# Mutations at the interface between a minibinder and a DUF2612 domain-containing protein

The site on this DUF2612 domain-containing protein from Enterobacteriaceae posed a problem of mixed chemistry. Its helices and loops placed aliphatic and aromatic side chains among serines and charged groups, so a binder had to cover nonpolar surface while accommodating polar neighbors. All structures and outcomes here were computed, not measured, so every effect on binding is a prediction.

Target sequence: MRILRSQVFRSALEQYPAQKDDIAAMLSFLSRIEIKTSSDLTALFPYASTDECGITQIGFAGSFAGGNLIFTGRFNYPGQFVIADDILPAKS

Starting binder sequence: NEEEEEEEEDPEFQKLIREADAAFKRMLRRALEEARAAGRFLPPHLRLQAVIFAGIQGLGLSYEAAVALFNSMDEEEQEAFIDEFLNQ

Co-folded model of the target and the binder:
């Protein structure tokens, strides 16, 4: 998918250097996916959630059970793009 | 927002994407090592991500063909495919 506001990833790489590979990996993988539905998204990211406003949160950069960082964005499946809102630490 | 769309054609953004691909492979190697140390397969969602990435990058498949490849393999075949890709 096309990633809008990709500077969110560049800023996160600077702010969270301990997770740099995981942040870059998310950028790489999101740029390649061609998912058509939220069910397709859940197959790739089973811990992803989308609220009633269409804002999606995806935990990543952690062990198998979750993530230390949360990607927040808005997926447009017909347009094949995602708007990156932020990448922030997950709260325990 | 339209300025952000033009970044995908920017040479500096394309350089970031190439560096991010190497980071994805490093992440997969770490995850595979962790799973093997625990006596487990990679979680299904990570195996799916890995086969998609390897199918596109290693075999030149389309996204949909890479997903079909994943579905054609069992867990052991999927991990062997991922491991082979990571050791190239």

The 88-residue minibinder initially met the target mainly through its second and third helices. Each variant was made from the running best and compared with it.

## A31E

A31E, in binder helix 2, improved predicted binding and was carried forward. Ala31 had grazed target Phe64, whereas Glu31 grazed target Gly62 and Ser63. Binder Ala23 gained packing against target Ala24, and binder Ala35 lost its contact with Phe64. These small shifts did not clearly explain the gain.

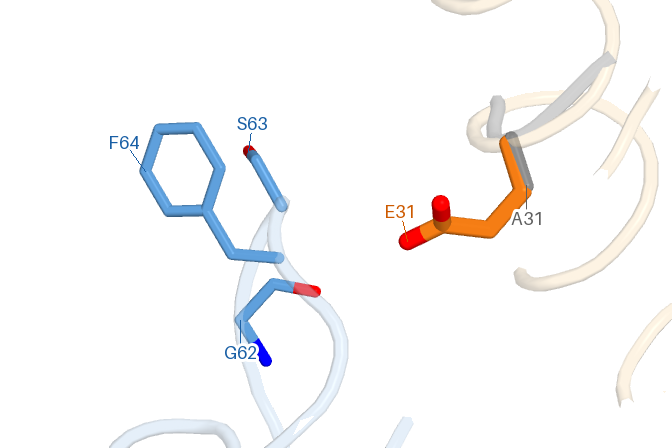
A31E is shown with the old side chain in gray, the new one in orange, and target Gly62, Ser63 and Phe64 in blue. In every panel, a dashed line is a polar contact in that particular model; the text goes by what most predictions agree on, which may be fewer bonds.

## L16M/A20V/Q49Y

L16M/A20V/Q49Y ranked far lower and was discarded. In binder helix 2, Leu16 had rested against target Arg10 and Leu27, and Ala20 against target Ala24 and Ser28. Binder Gln49, in helix 3, had contacted target Phe29 and hydrogen-bonded to the backbone of target Leu44. Larger side chains at positions 20 and 49 may have crowded the interface, but the variant could not be placed reliably on the target.

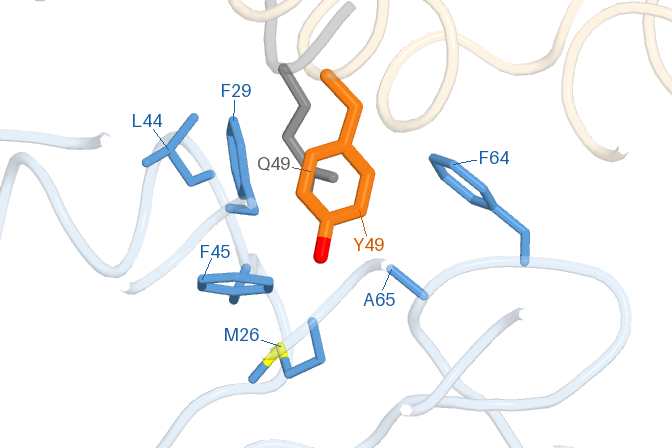
Q49Y is shown near target Phe29, Leu44, Phe45 and Phe64.

## E34A

With E34A, predicted binding was essentially unchanged, and the running best stood. Binder Glu34, in helix 2, had only brushed target Ser63, and alanine made no lasting contact, suggesting that the carboxylate contributed little.

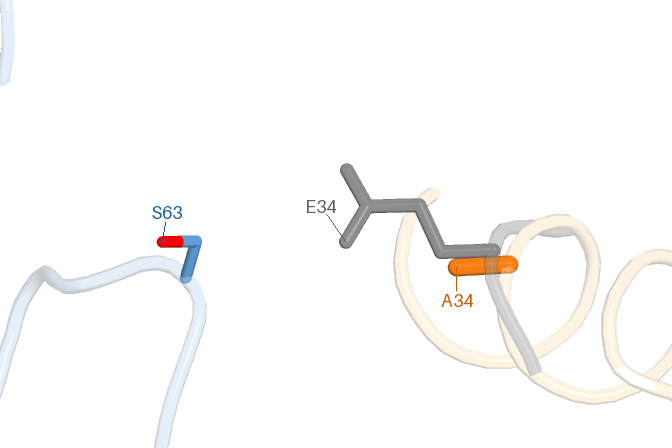
E34A is shown beside target Ser63.

## E4N/R30A/E64D

E4N/R30A/E64D was predicted to bind more weakly and was not kept. Salt bridges disappeared between binder Glu4 (helix 1) and target Arg2, and between binder Arg30 (helix 2) and target Asp22. Binder Asp64 (helix 4) preserved the bridge to target Lys36. The lost charge pairs were a plausible cause, although their effects were not separated.

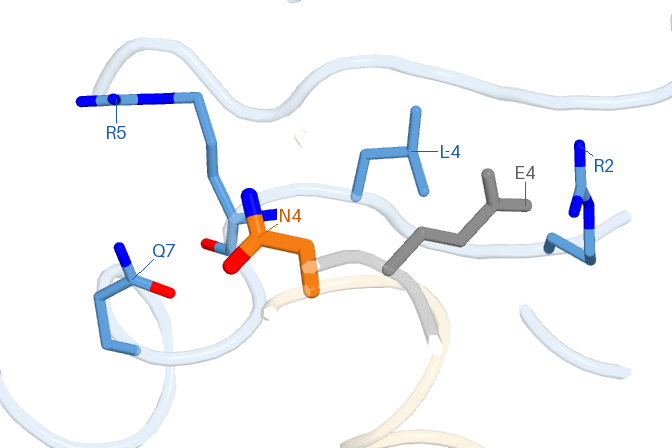
E4N is shown with target Arg2, Leu4, Arg5 and Gln7.

## I17V/D21E/Y63F

I17V/D21E/Y63F had lower predicted affinity and was dropped. In binder helix 2, the smaller Val17 lost contact with target Leu27. Binder Asp21 had formed a hydrogen bond with target Ser28 and a salt bridge with target Arg32, but glutamate merely skimmed Ser28, suggesting that length mattered as well as charge. Binder Phe63, in helix 4, added target Ile35 to its contacts with Ile33 and Glu34.

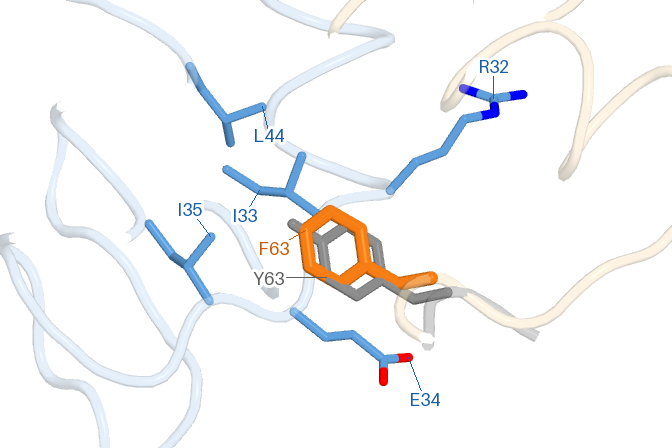
Y63F is shown against target Ile33, Glu34 and Ile35.

## F13Y/I17M/L48R

F13Y/I17M/L48R was predicted to bind more tightly and became the running best. In binder helix 3, Arg48 retained leucine's packing against target Ala43 and Leu44 and added a hydrogen bond to the Ala43 backbone. In binder helix 2, Met17 maintained contact with target Leu27, while Tyr13 touched target Ser6 more lightly than phenylalanine had. Arginine's aliphatic stem and polar tip may have helped, but no mutation was tested alone.

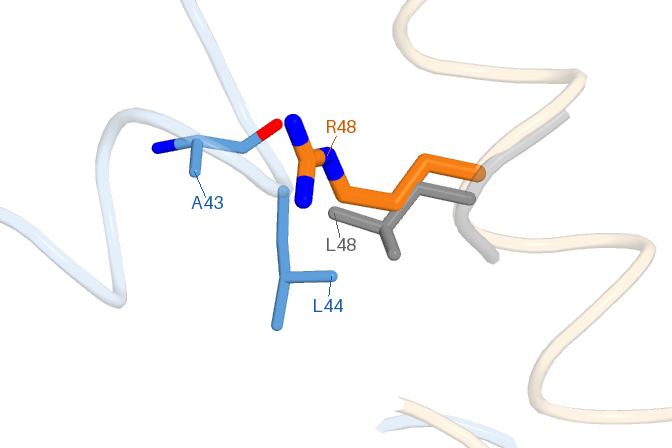
L48R is shown beside target Ala43 and Leu44.

## E5D

E5D was predicted to be harmless but offered no clear gain and was not adopted. Binder Glu5, in helix 1, had no stable target partner, and aspartate only just reached target Ile3, consistent with a peripheral position.

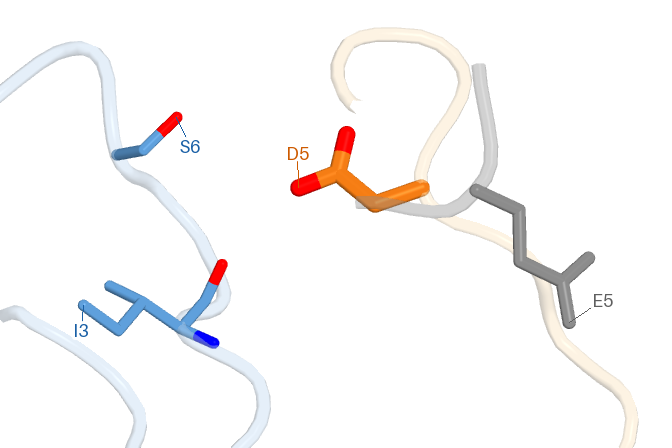
E5D is shown near target Ile3 and Ser6.

## D21A/R30H/Q57W

For D21A/R30H/Q57W, predicted binding was greatly reduced, and the running best was retained. The mutations removed the binder side chains that had linked position 21 to target Ser28 and Arg32, position 30 to target Asp22, and position 57 (helix 3) to Arg32. Losing these polar interactions could explain the decline, although the modeled complex was too uncertain to define new contacts.

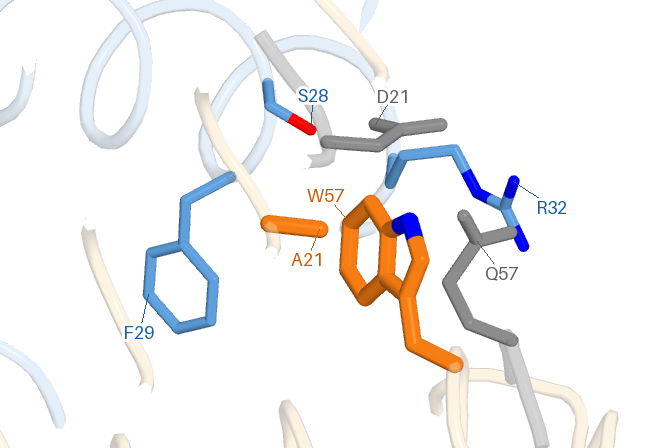
Q57W and D21A are shown with target Ser28, Phe29 and Arg32.

## E34M

E34M ranked lower and was set aside. Binder Glu34 had lightly touched target Ser63 and Phe64, and methionine held neither contact. Because alanine had been tolerated here in an earlier background, loss of glutamate seemed an insufficient explanation, and the contacts offered no other.

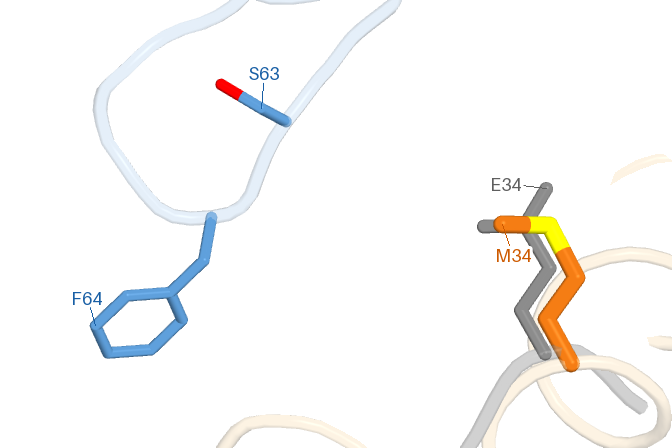
E34M is shown near target Ser63 and Phe64.

## L16W/F53Y/Q57M

L16W/F53Y/Q57M raised predicted affinity, and all three mutations were carried forward. Binder Trp16 kept leucine's contacts with target Arg10 and Leu27 and extended to target Ser6 and Phe9. In binder helix 3, Phe53 had leaned on target Arg32; tyrosine also packed against target Ser28, Phe29 and Ile33 and hydrogen-bonded to Ser28. Binder Met57 stayed against Arg32 without glutamine's hydrogen bond, and binder Arg48 lost its bond to the target backbone. Broader aromatic packing and the new hydroxyl may have outweighed those losses.

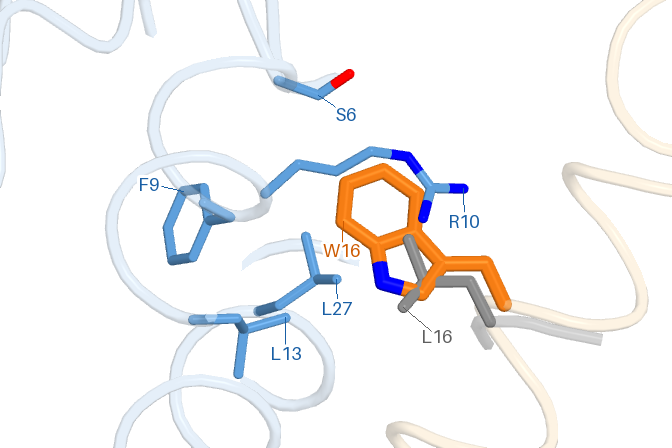
L16W is shown among target Ser6, Phe9, Arg10, Leu13 and Leu27.

## A23Y/R26Q/P43F

A23Y/R26Q/P43F was predicted to be very harmful and was rejected. In binder helix 2, Tyr23 spread from target Ala24 to target Lys20 and Asp21, while Gln26 lost arginine's salt bridge to that aspartate. In a binder loop, Phe43 touched target Ser63 as well as Phe64. Binder Ala20 lost its packing against target Leu27 and Ser28, so added bulk may have displaced helix 2, compounding the lost charge pair.

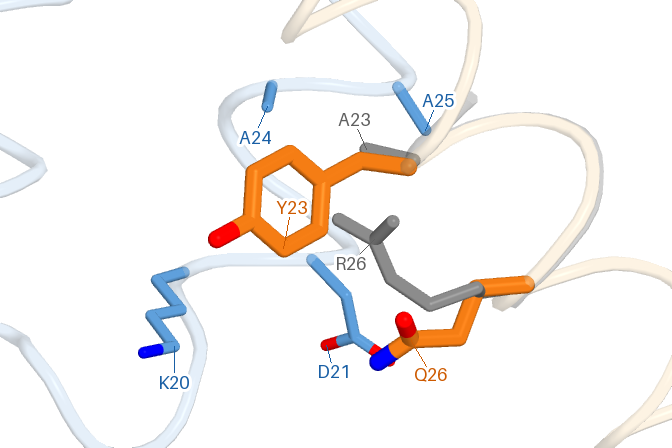
A23Y and R26Q are shown with target Lys20, Asp21 and Ala24.

## M17W/R26Y/P43Y

M17W/R26Y/P43Y was predicted to bind much more weakly and was not retained. Binder Trp17 contacted target Leu27 and Ser31, as methionine had. Binder Tyr26 lay against target Asp21 but could not form a salt bridge, and binder Tyr43 lost proline's contact with target Phe64. Packing also diminished at binder Trp16 and Ala20, suggesting a poorer fit beyond the mutated sites.

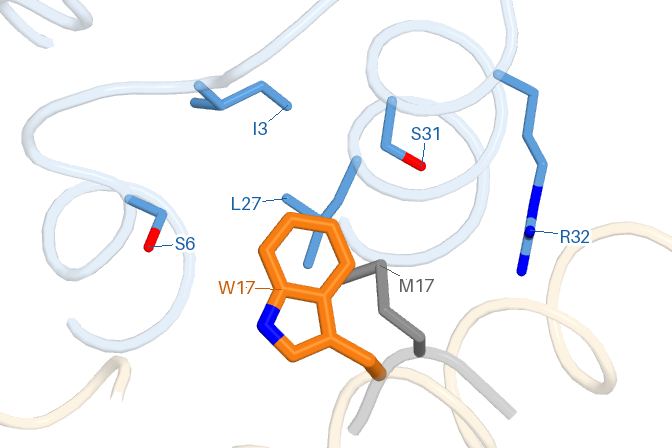
M17W is shown near target Leu27, Ser31 and Arg32.

## D21E/M27Y/H45F

D21E/M27Y/H45F ranked far below the running best, which stayed in place. Binder Glu21 again lacked aspartate's bonds to target Ser28 and Arg32, a likely contributor. Binder Tyr27 (helix 2) still met target Ala25, and binder Phe45 (helix 3) still met target Pro46 and Phe64. The new rings thus found no new partners, while binder Trp16 and Ala20 lost some packing.

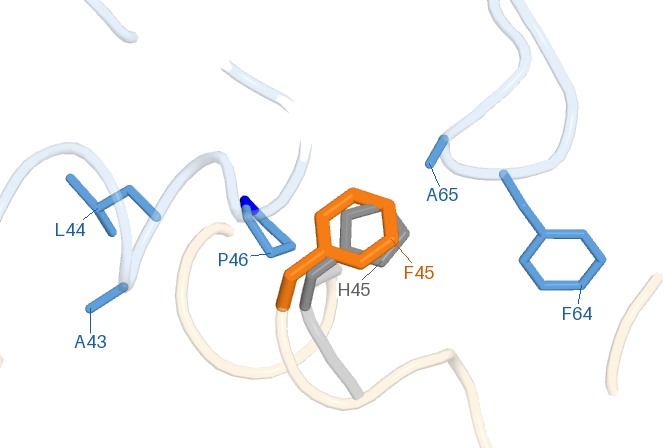
H45F is shown with target Leu44, Pro46 and Phe64.

## E7A/R48A/I56Y

E7A/R48A/I56Y left predicted binding about the same and was not carried forward. Binder Glu7, in helix 1, had paired with target Arg10 at the start but no longer held a stable contact, and neither did alanine. In binder helix 3, Ala48 gave up most packing against target Ala43 and Leu44, whereas Tyr56 firmed up contact with target Arg32 and Ile33 and hydrogen-bonded to the Arg32 backbone. Loss and gain may have canceled.

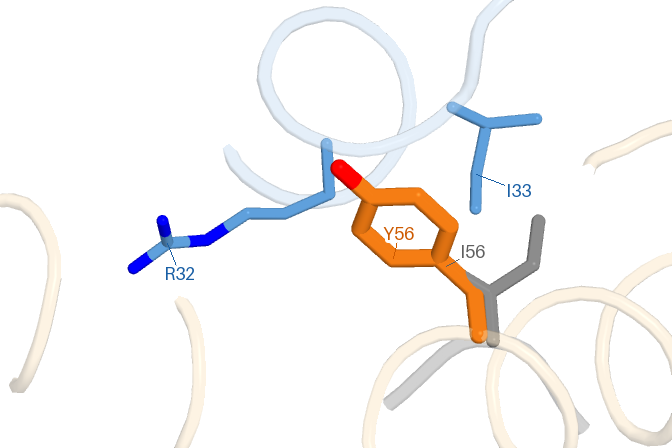
I56Y is shown beside target Arg32 and Ile33.

## H45L/Q49M/Y53W

H45L/Q49M/Y53W, all in binder helix 3, reduced predicted binding and was discarded. Binder Leu45 exchanged target Pro46 and Phe64 for target Phe45, and binder Met49 lost the hydrogen bond to the target Leu44 backbone. Binder Trp53 still hydrogen-bonded to target Ser28 and touched Phe29, but no longer covered Arg32 or Ile33. Any of these losses could have contributed.

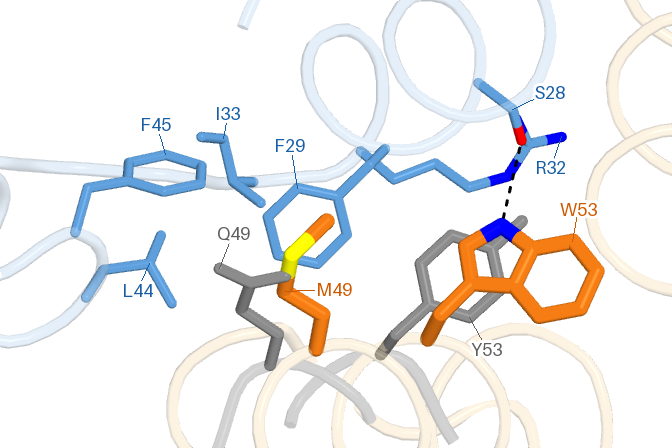
Y53W and Q49M are shown with target Ser28, Phe29, Arg32 and Leu44.

## E7R/F24N/M27L

With E7R/F24N/M27L, predicted affinity was lower, so the running best remained. Binder Arg7 only grazed target Ser6, and binder Leu27 contacted target Asp22 as well as Ala25. In helix 2, binder Phe24 had covered target Ala25 and Phe29, but asparagine reached only Ala25. Replacing a ring with a small polar amide probably weakened this hydrophobic patch.

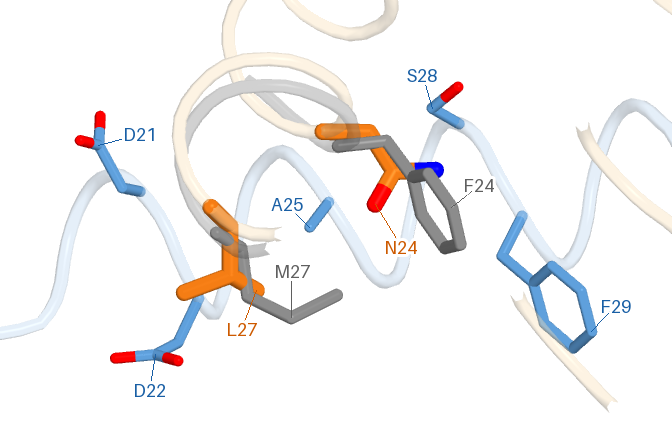
F24N and M27L are shown near target Asp22, Ala25 and Phe29.

## W16L/E33L/M57D

W16L/E33L/M57D ranked much lower and was not kept. Binder Leu16 lost tryptophan's reach to target Ser6 and Phe9, while binder position 33, in helix 2, had no persistent contact before or after. Binder Asp57 replaced packing against target Arg32 with a salt bridge, and binder Ile52 and Tyr53 lost contact with target Ile33. The new charge pair apparently could not offset the reduced packing.

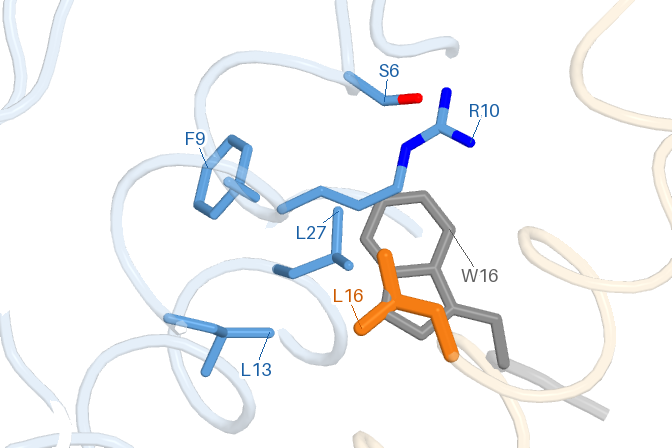
W16L is shown with target Ser6, Phe9, Arg10 and Leu27.

## The resulting design and the preferences of the site

The overall best design combined A31E, F13Y/I17M/L48R and L16W/F53Y/Q57M. It ranked far higher than the start, and its interface was predicted with confidence.

Final binder sequence: NEEEEEEEEDPEYQKWMREADAAFKRMLRRELEEARAAGRFLPPHLRRQAVIYAGIMGLGLSYEAAVALFNSMDEEEQEAFIDEFLNQ

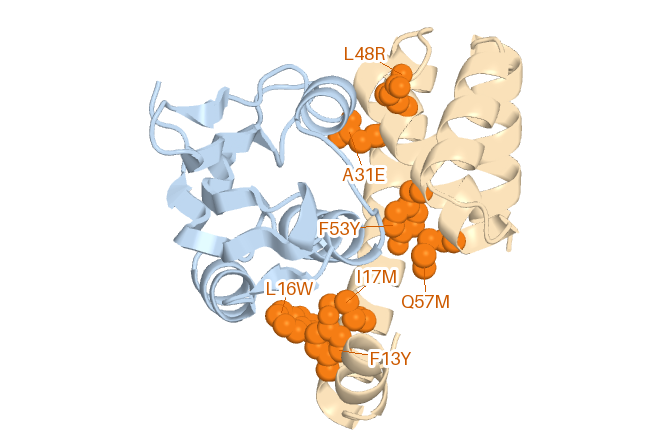
The final complex is shown with the target in pale blue, the binder in pale orange and the mutated side chains as orange spheres.

The predictions favored a well-packed center supported by specific polar pairs, although most evidence came from grouped mutations. On the binder, this meant a broad aromatic at position 16 (tryptophan) over target Phe9 and Leu27, phenylalanine at 24 against target Phe29, and tyrosine at 53, spanning target Ser28 to Ile33. Flexible methionines at 17 and 57 and small alanines at 20 and 23 completed the packing.

The favored polar groups were the binder's short, acidic Asp21 facing target Ser28 and Arg32, its basic Arg26 and Arg30 facing target Asp21 and Asp22, and its Gln49 amide facing the target Leu44 backbone. The predictions argued against removing these groups, lengthening binder Asp21, shrinking the central aromatics, or adding bulk where helix 2 already lay close to the target.